The surface this nanobody covers is a largely nonpolar face of ThiS, a small sulfur carrier protein from Rheinheimera. It consists of a few beta strands and their neighboring loops, and runs out toward the C-terminal tail.

Target sequence: MSEKIDIYLNGDRLQVAVGIDLQQLQQQFAADQQVAIALNTEIMPRRCWPERVLQARDQVLIFNLVAGG

Starting nanobody: EVQLVESGGGLVQPGGSLRLSCTTSTSILRFANVGWYRQAPGKQRELVASIDVFGNTKYADSMKGRFTISRDNARNTVFLEMNNLTTEDTAVYYCNAAQNFVGKPAQNYWGQGTQVTVSS

Structure prediction before any mutation:
């Protein structure tokens, strides 16, 4: 019954609950991984994740910090 | 399809400078770990410099502060500025972009290389 919004995670449309923040999203999709997150072209420091509530149509990139090789 | 294009190589005298460019038509370089590698004849490909998505840079020890990697996101371009070149820097230089999105297959893109020749 919760209100939902659509966001984009790594290019895929994803329906999430209204009020979700980046930390909750990271815990759901990338728990136990060392990752970087970009929101709408801005790299988001880890300290900012619990403070950033997602909005409809937000573009989220979550990617591992492993260097290429 | 993603394609990385290196340019800026050529023939240069010892002590000279070159600026290599790695470009693409997509924004992949903004959200990837980007590295410059080089391979001299008969040798293994080696890392020269890398820049991560936070802008942190790393350099191989042998570069001794002569090389600088930088990123221009507006132009989808990563640069390698090479100064005080010696004949030991002669090699083909390759751009690599590594993109590892969670829940997606790892993507590892290489360019075709650009020749740098340091000779008197």

Numbering is sequential along each chain and follows no antibody scheme. All structures and binding changes here are computed, with nothing measured. Each variant is made from, and compared with, the best design so far, which I call the template.

The first variant changes the binder's alanine 98 to glycine and valine 102 to isoleucine, both in CDR3. Ala98 rests against target Gly68. Val102 touches target Ala30 and Ile62, pairs its backbone with that of Ile62, and has a backbone hydrogen bond to Asn10. This form of the binder is predicted to grip the target about as tightly as the template, so it is not kept. Gly98 has no lasting contact, while Ile102 retains the hydrogen bonds and also reaches target Val35. The two effects could cancel, or both could be small.

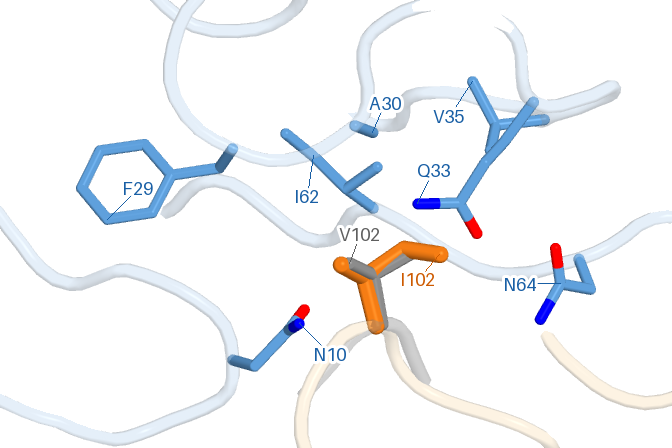
Valine 102 to isoleucine near target Ala30, Val35 and Ile62, with the old side chain in gray, the new one in orange and target residues in blue. In every panel, a dashed line is a polar contact in that particular model; the text counts only contacts that most of the models share.

Next comes valine 102 to isoleucine alone, at the same spot beside target Ala30 and Ile62. As far as predicted binding goes, the mutation is neutral, and valine stays. Isoleucine again reaches Val35 with its backbone bonds intact. There seems to be room for an extra carbon but little reward for it, which suggests that the glycine at 98 also matters little.

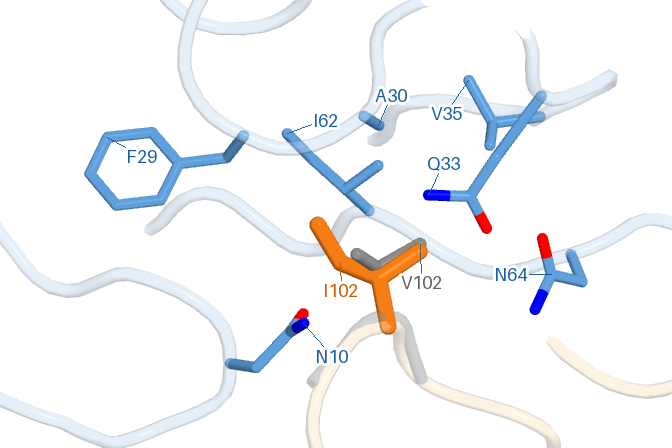
Valine 102 to isoleucine alone, with target Asn10, Ala30, Val35 and Ile62.

The neighboring mutation is phenylalanine 101 to leucine. The original ring lies against target Asn10, Leu61 and Phe63. Adding this leucine should make binding tighter, and the variant becomes the template. Leu101 touches the same residues, so the contacts alone don't explain the gain. A smaller, more flexible hydrophobic side chain may simply fit better between Leu61 and Phe63.

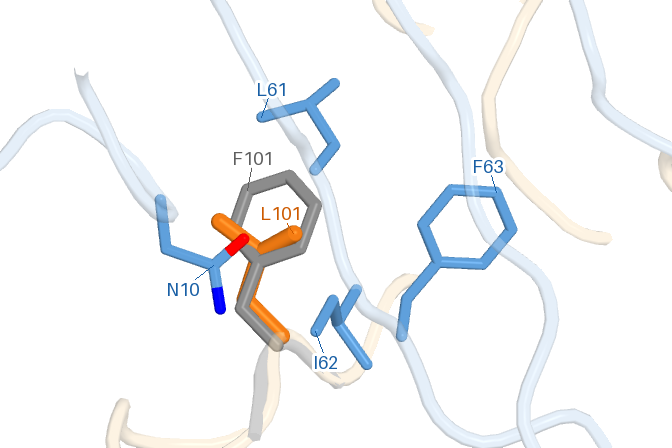
Phenylalanine 101 to leucine beside target Asn10, Leu61 and Phe63.

At that same position, the next variant takes leucine 101 to serine, replacing the side chain that meets target Asn10, Leu61 and Phe63. When this is modeled, the complex is greatly destabilized, and leucine stays. No reliable binding arrangement emerges, so there are no new contacts to inspect. Serine is probably too short and polar to cover this greasy patch.

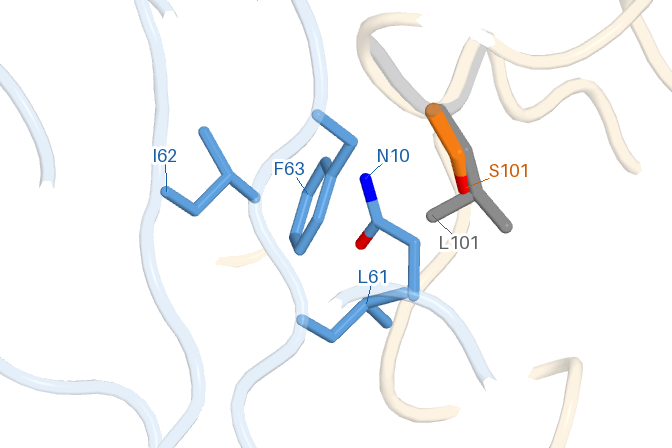
Leucine 101 to serine, with target Asn10, Leu61 and Phe63.

In CDR1, alanine 32 to threonine alters a residue that has no consistent contact with the target. With this mutation, predicted binding weakens, and the template is unchanged. Thr32 only grazes target Phe63 and Asn64. The binder's Leu29 picks up target Thr41, but its Phe31 loses Ala38, Thr41 and Leu61. The branched side chain likely shifts the loop and pulls that ring out of place.

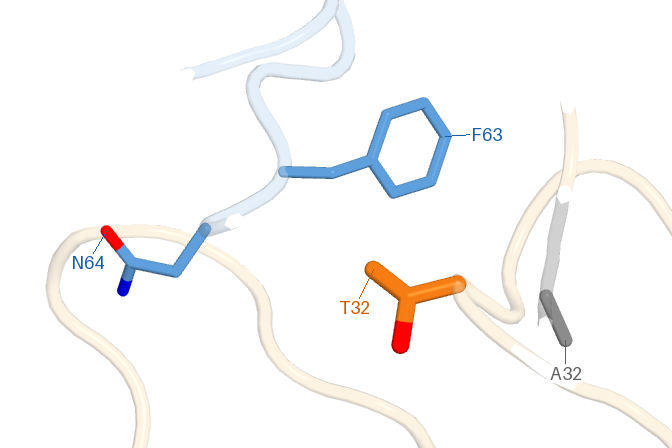
Alanine 32 to threonine near target Phe63 and Asn64.

Phenylalanine 31 to histidine is then paired with leucine 101 to threonine. In the template, Phe31 spreads across target Ala38, Thr41, Ile43, Leu61 and Phe63, and Leu101 shares Leu61 and Phe63 with it. This form is expected to grip the target far less tightly and is dropped. The model cannot place it with any certainty. Both mutations bring polarity to a hydrophobic surface, though their separate costs can't be read from this pair.

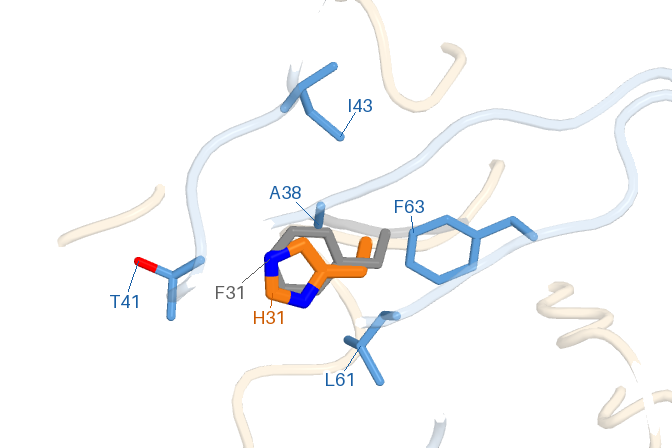
Phenylalanine 31 to histidine, with target Ala38, Thr41, Ile43, Leu61 and Phe63.

Back in CDR3, valine 102 to proline replaces a residue that now touches target Ala30, Ile62 and Phe63 and uses its backbone to bond with Asn10 and Ile62. For predicted binding, proline is severely detrimental, so valine remains. No dependable complex forms in the model. Proline has no amide hydrogen to donate and constrains the backbone, which probably breaks the strand-like pairing with the target.

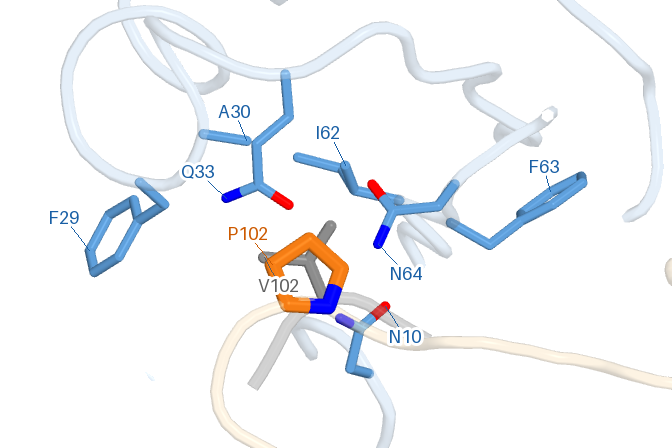
Valine 102 to proline beside target Asn10, Ala30, Ile62 and Phe63.

The next mutation is lysine 104 to glycine. This CDR3 lysine leans on target Asn10 and forms a salt bridge with Asp12. Putting glycine here should make binding much weaker, and it is not adopted. The binder's position on the target becomes uncertain. Glycine removes both the charge pair and the side-chain contact, and it may also loosen the loop, so the salt bridge need not be the whole story.

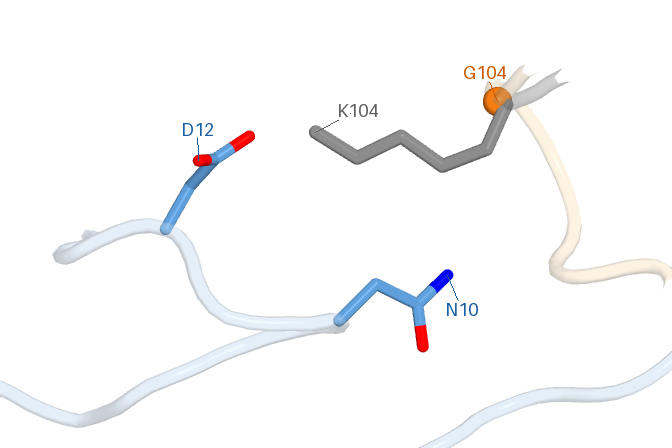
Lysine 104 to glycine, with target Asn10 and Asp12.

Valine 102 to leucine returns to the side chain that sits against target Ala30, Ile62 and Phe63. When it is modeled, the complex is destabilized, and valine again stays. Leu102 holds on to the backbone bonds, Ala30 and Ile62, but loses Phe63. Since isoleucine is tolerated in the earlier template, shape looks more important than size. Valine and isoleucine both branch at the beta carbon, which suits an extended backbone, whereas leucine branches farther out.

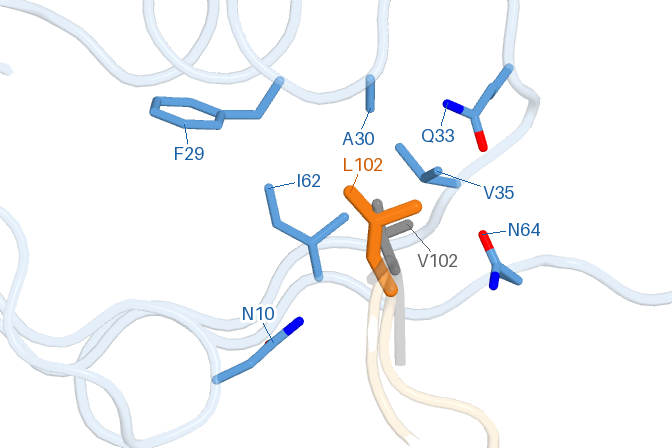
Valine 102 to leucine near target Asn10, Ala30, Val35 and Ile62.

In CDR2, valine 53 to leucine lengthens a side chain that contacts target Phe63. With this mutation, computed binding holds steady, and the template stands. Leu53 meets the same phenylalanine, and the binder's Val102 gains a contact with target Asn64. Either aliphatic residue appears able to cover this part of the ring.

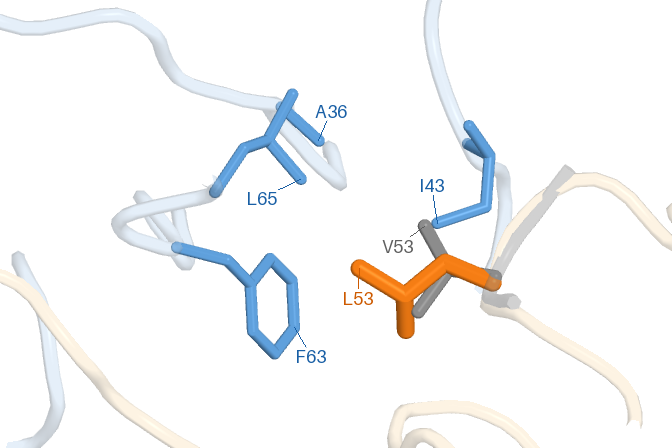
Valine 53 to leucine, with target Ala36, Ile43, Phe63 and Leu65.

Arginine 30 to lysine changes a CDR1 residue that only brushes target Thr41. The lysine form is predicted to grip just about as tightly and is not carried forward. Lys30 donates a hydrogen bond to the Thr41 backbone. A bond at the rim of an interface competes with water, which may be why it earns so little.

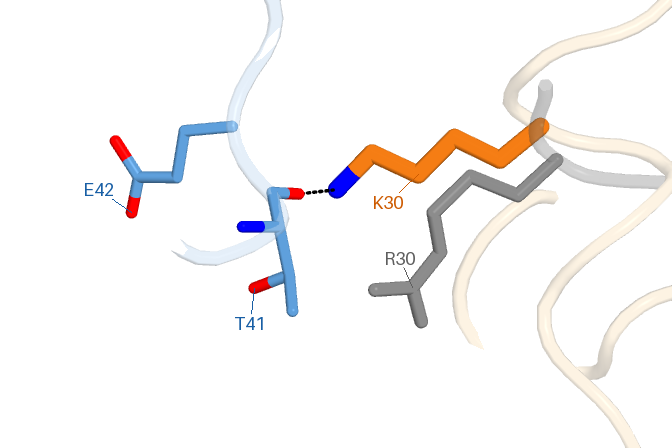
Arginine 30 to lysine beside target Thr41 and Glu42.

Another variant combines leucine 101 to methionine with lysine 104 to glycine. The leucine contacts target Asn10, Leu61 and Phe63, and the lysine contacts Asn10 and pairs with Asp12. As far as modeled binding goes, the combination is highly detrimental and is discarded. It yields no trustworthy docked structure. Gly104 does similar damage alone, so this says little about methionine, except that it does not rescue the loss.

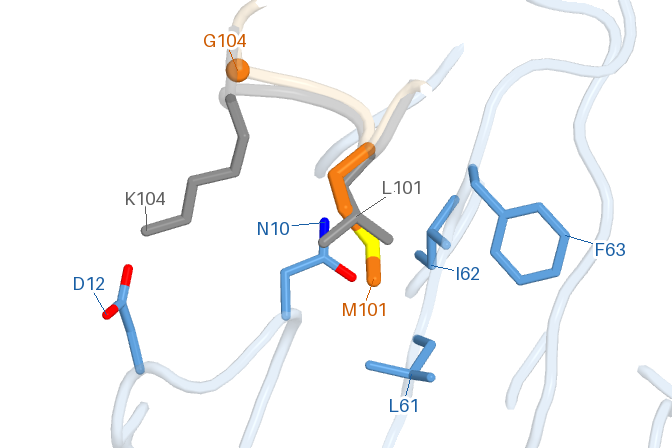
Leucine 101 to methionine and lysine 104 to glycine, with target Asn10, Asp12, Leu61 and Phe63.

Phenylalanine 54 to asparagine replaces a CDR2 ring that lies on target Ala36, Ile43 and Leu65. Adding asparagine should leave binding about the same, and the template keeps phenylalanine. Asn54 makes only glancing contact with those residues, while the binder's Val53 picks up Ala36. That may compensate, or the plain ring may contribute less than its contacts suggest.

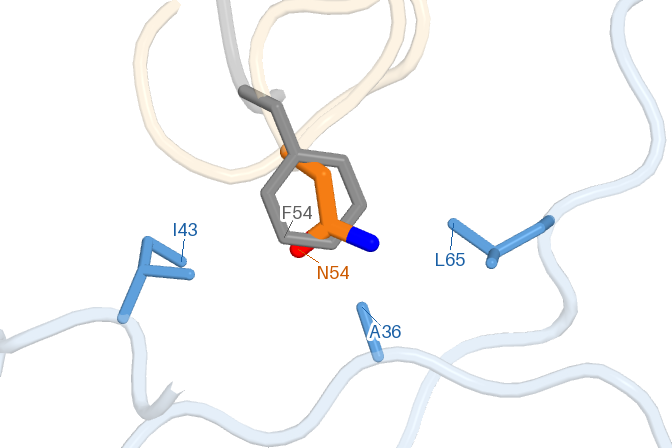
Phenylalanine 54 to asparagine near target Ala36, Ile43 and Leu65.

Phenylalanine 31 to serine comes together with valine 53 to arginine. Both original residues touch target Phe63, and Phe31 also covers Ala38, Thr41, Ile43 and Leu61. When the pair is modeled, the complex is heavily destabilized, so neither is kept. The prediction settles on no clear binding mode. Losing the large ring and bringing a charge to a nonpolar patch are both plausible causes, and this variant cannot separate them.

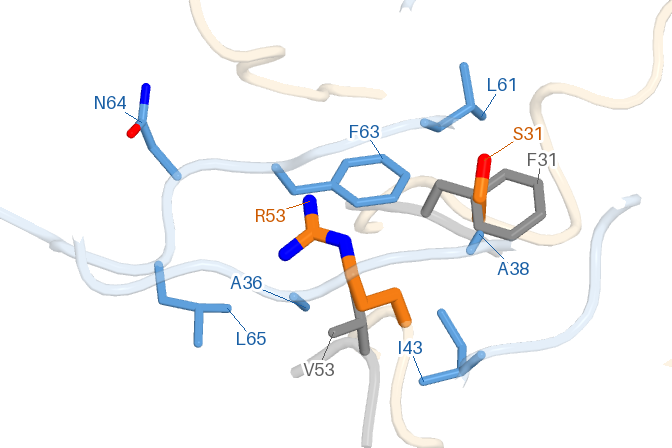
Phenylalanine 31 to serine and valine 53 to arginine, with target Ala38, Ile43, Leu61 and Phe63.

Phenylalanine 54 to tyrosine adds a hydroxyl to the ring that rests on target Ala36, Ile43 and Leu65. With this mutation, predicted binding improves, and the variant becomes the template. Tyr54 keeps those contacts, extends to target Met44 and Pro45, and hydrogen bonds to the backbone of Ile37 and Met44. Elsewhere in the binder, Asp52 gains target Leu65, while Phe31 gives up Leu61 and Phe63. The likely advantage is reach, since the ring holds a polar group against target backbone that phenylalanine cannot bond to and asparagine seems too short to meet.

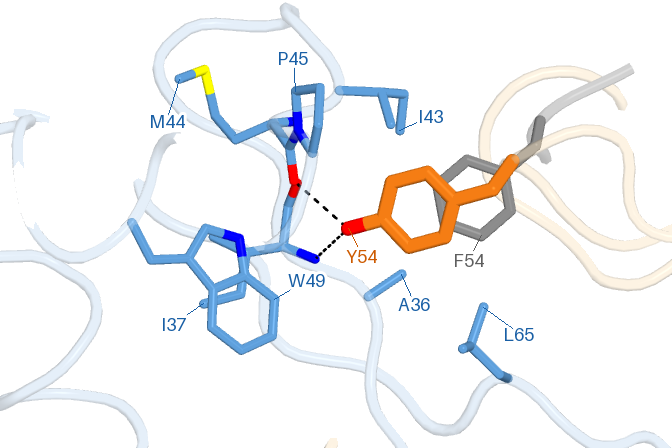
Phenylalanine 54 to tyrosine among target Ala36, Ile37, Ile43, Met44, Pro45 and Leu65.

The following variant takes lysine 58 to asparagine in CDR2 and asparagine 100 to arginine in CDR3. Lys58 has no regular target contact, while Asn100 lies against target Asn64 and pairs with it backbone to backbone. This form is expected to grip about as tightly as the template and is set aside. Asn58 stays clear of the target, Arg100 preserves the Asn64 interactions, and the binder's Lys104 loses its contact with Asn10. A backbone bond can survive a change of side chain, which probably explains the tolerance at 100.

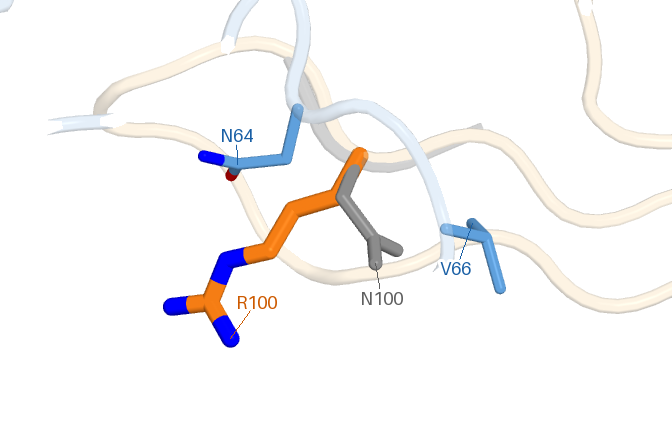
Asparagine 100 to arginine beside target Asn64 and Val66.

Leucine 29 to serine changes a CDR1 residue with no stable hold on the target in this template. As far as predicted binding goes, it is detrimental, and leucine stays. Ser29 now touches target Ile43, but the binder's Phe31 loses Ala38, Thr41 and Ile43. As with Thr32, a mutation nearby seems to dislodge the ring, so Leu29 probably helps by supporting the loop's shape.

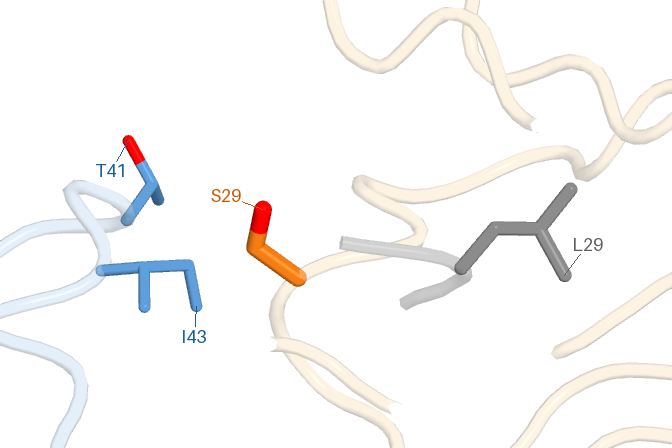
Leucine 29 to serine near target Thr41 and Ile43, with the old binder overlaid on the new pose.

Asparagine 100 to arginine appears again, now with alanine 106 to glutamine, also in CDR3. Asn100 pairs with target Asn64, and Ala106 makes no sustained contact. Adding these mutations should make binding tighter, and both enter the template. Arg100 maintains the Asn64 interactions, while Gln106 lies against target Ala67 and hydrogen bonds to the Gly68 backbone. Other binder residues also engage the tail: Asn33 bonds to the Ala67 backbone, Ala98 touches Ala67, and framework Tyr37 touches Gly69. Glutamine is the likelier source of the gain, given the earlier neutral pair containing Arg100, but it is never tested alone.

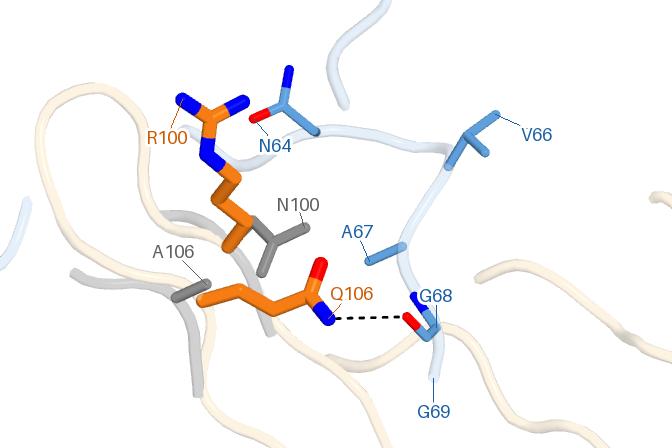
Asparagine 100 to arginine and alanine 106 to glutamine along target Asn64, Val66, Ala67, Gly68 and Gly69.

That variant is the best overall. It carries phenylalanine 54 to tyrosine, asparagine 100 to arginine, phenylalanine 101 to leucine and alanine 106 to glutamine. Its predicted binding is far better than that of the starting nanobody, though the modeled interface is only moderately certain.

Final nanobody: EVQLVESGGGLVQPGGSLRLSCTTSTSILRFANVGWYRQAPGKQRELVASIDVYGNTKYADSMKGRFTISRDNARNTVFLEMNNLTTEDTAVYYCNAAQRLVGKPQQNYWGQGTQVTVSS

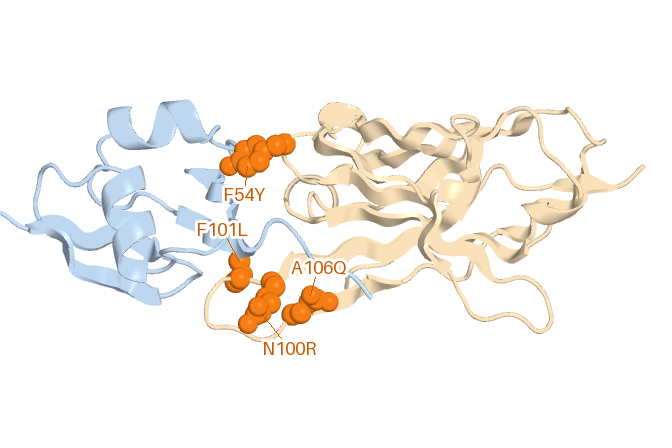
The whole final complex, with the target in pale blue, the binder in pale orange and the side chains that differ from the start as orange spheres.

For this target, the predictions favor a CDR3 that pairs its backbone with target Ile62 and Asn64 through binder positions 102 and 100. Position 102 prefers valine or isoleucine over leucine, and proline should be avoided. Position 101 needs a hydrophobic side chain against target Leu61 and Phe63, with leucine ahead of phenylalanine and serine far behind. Lysine at 104, facing target Asp12, is worth keeping.

Around that core, the models favor tyrosine at binder position 54, where it combines nonpolar contact with hydrogen bonds to the target backbone, and they accept valine or leucine at 53. Glutamine at 106 probably helps hold the target's tail. The binder's Phe31 appears important over target Ala38, Thr41 and Ile43, although it is only ever replaced alongside another mutation. The main things to avoid are polar or charged replacements on the hydrophobic patch around target Leu61 and Phe63, and changes to the binder's Leu29 or Ala32 that move Phe31 off its site.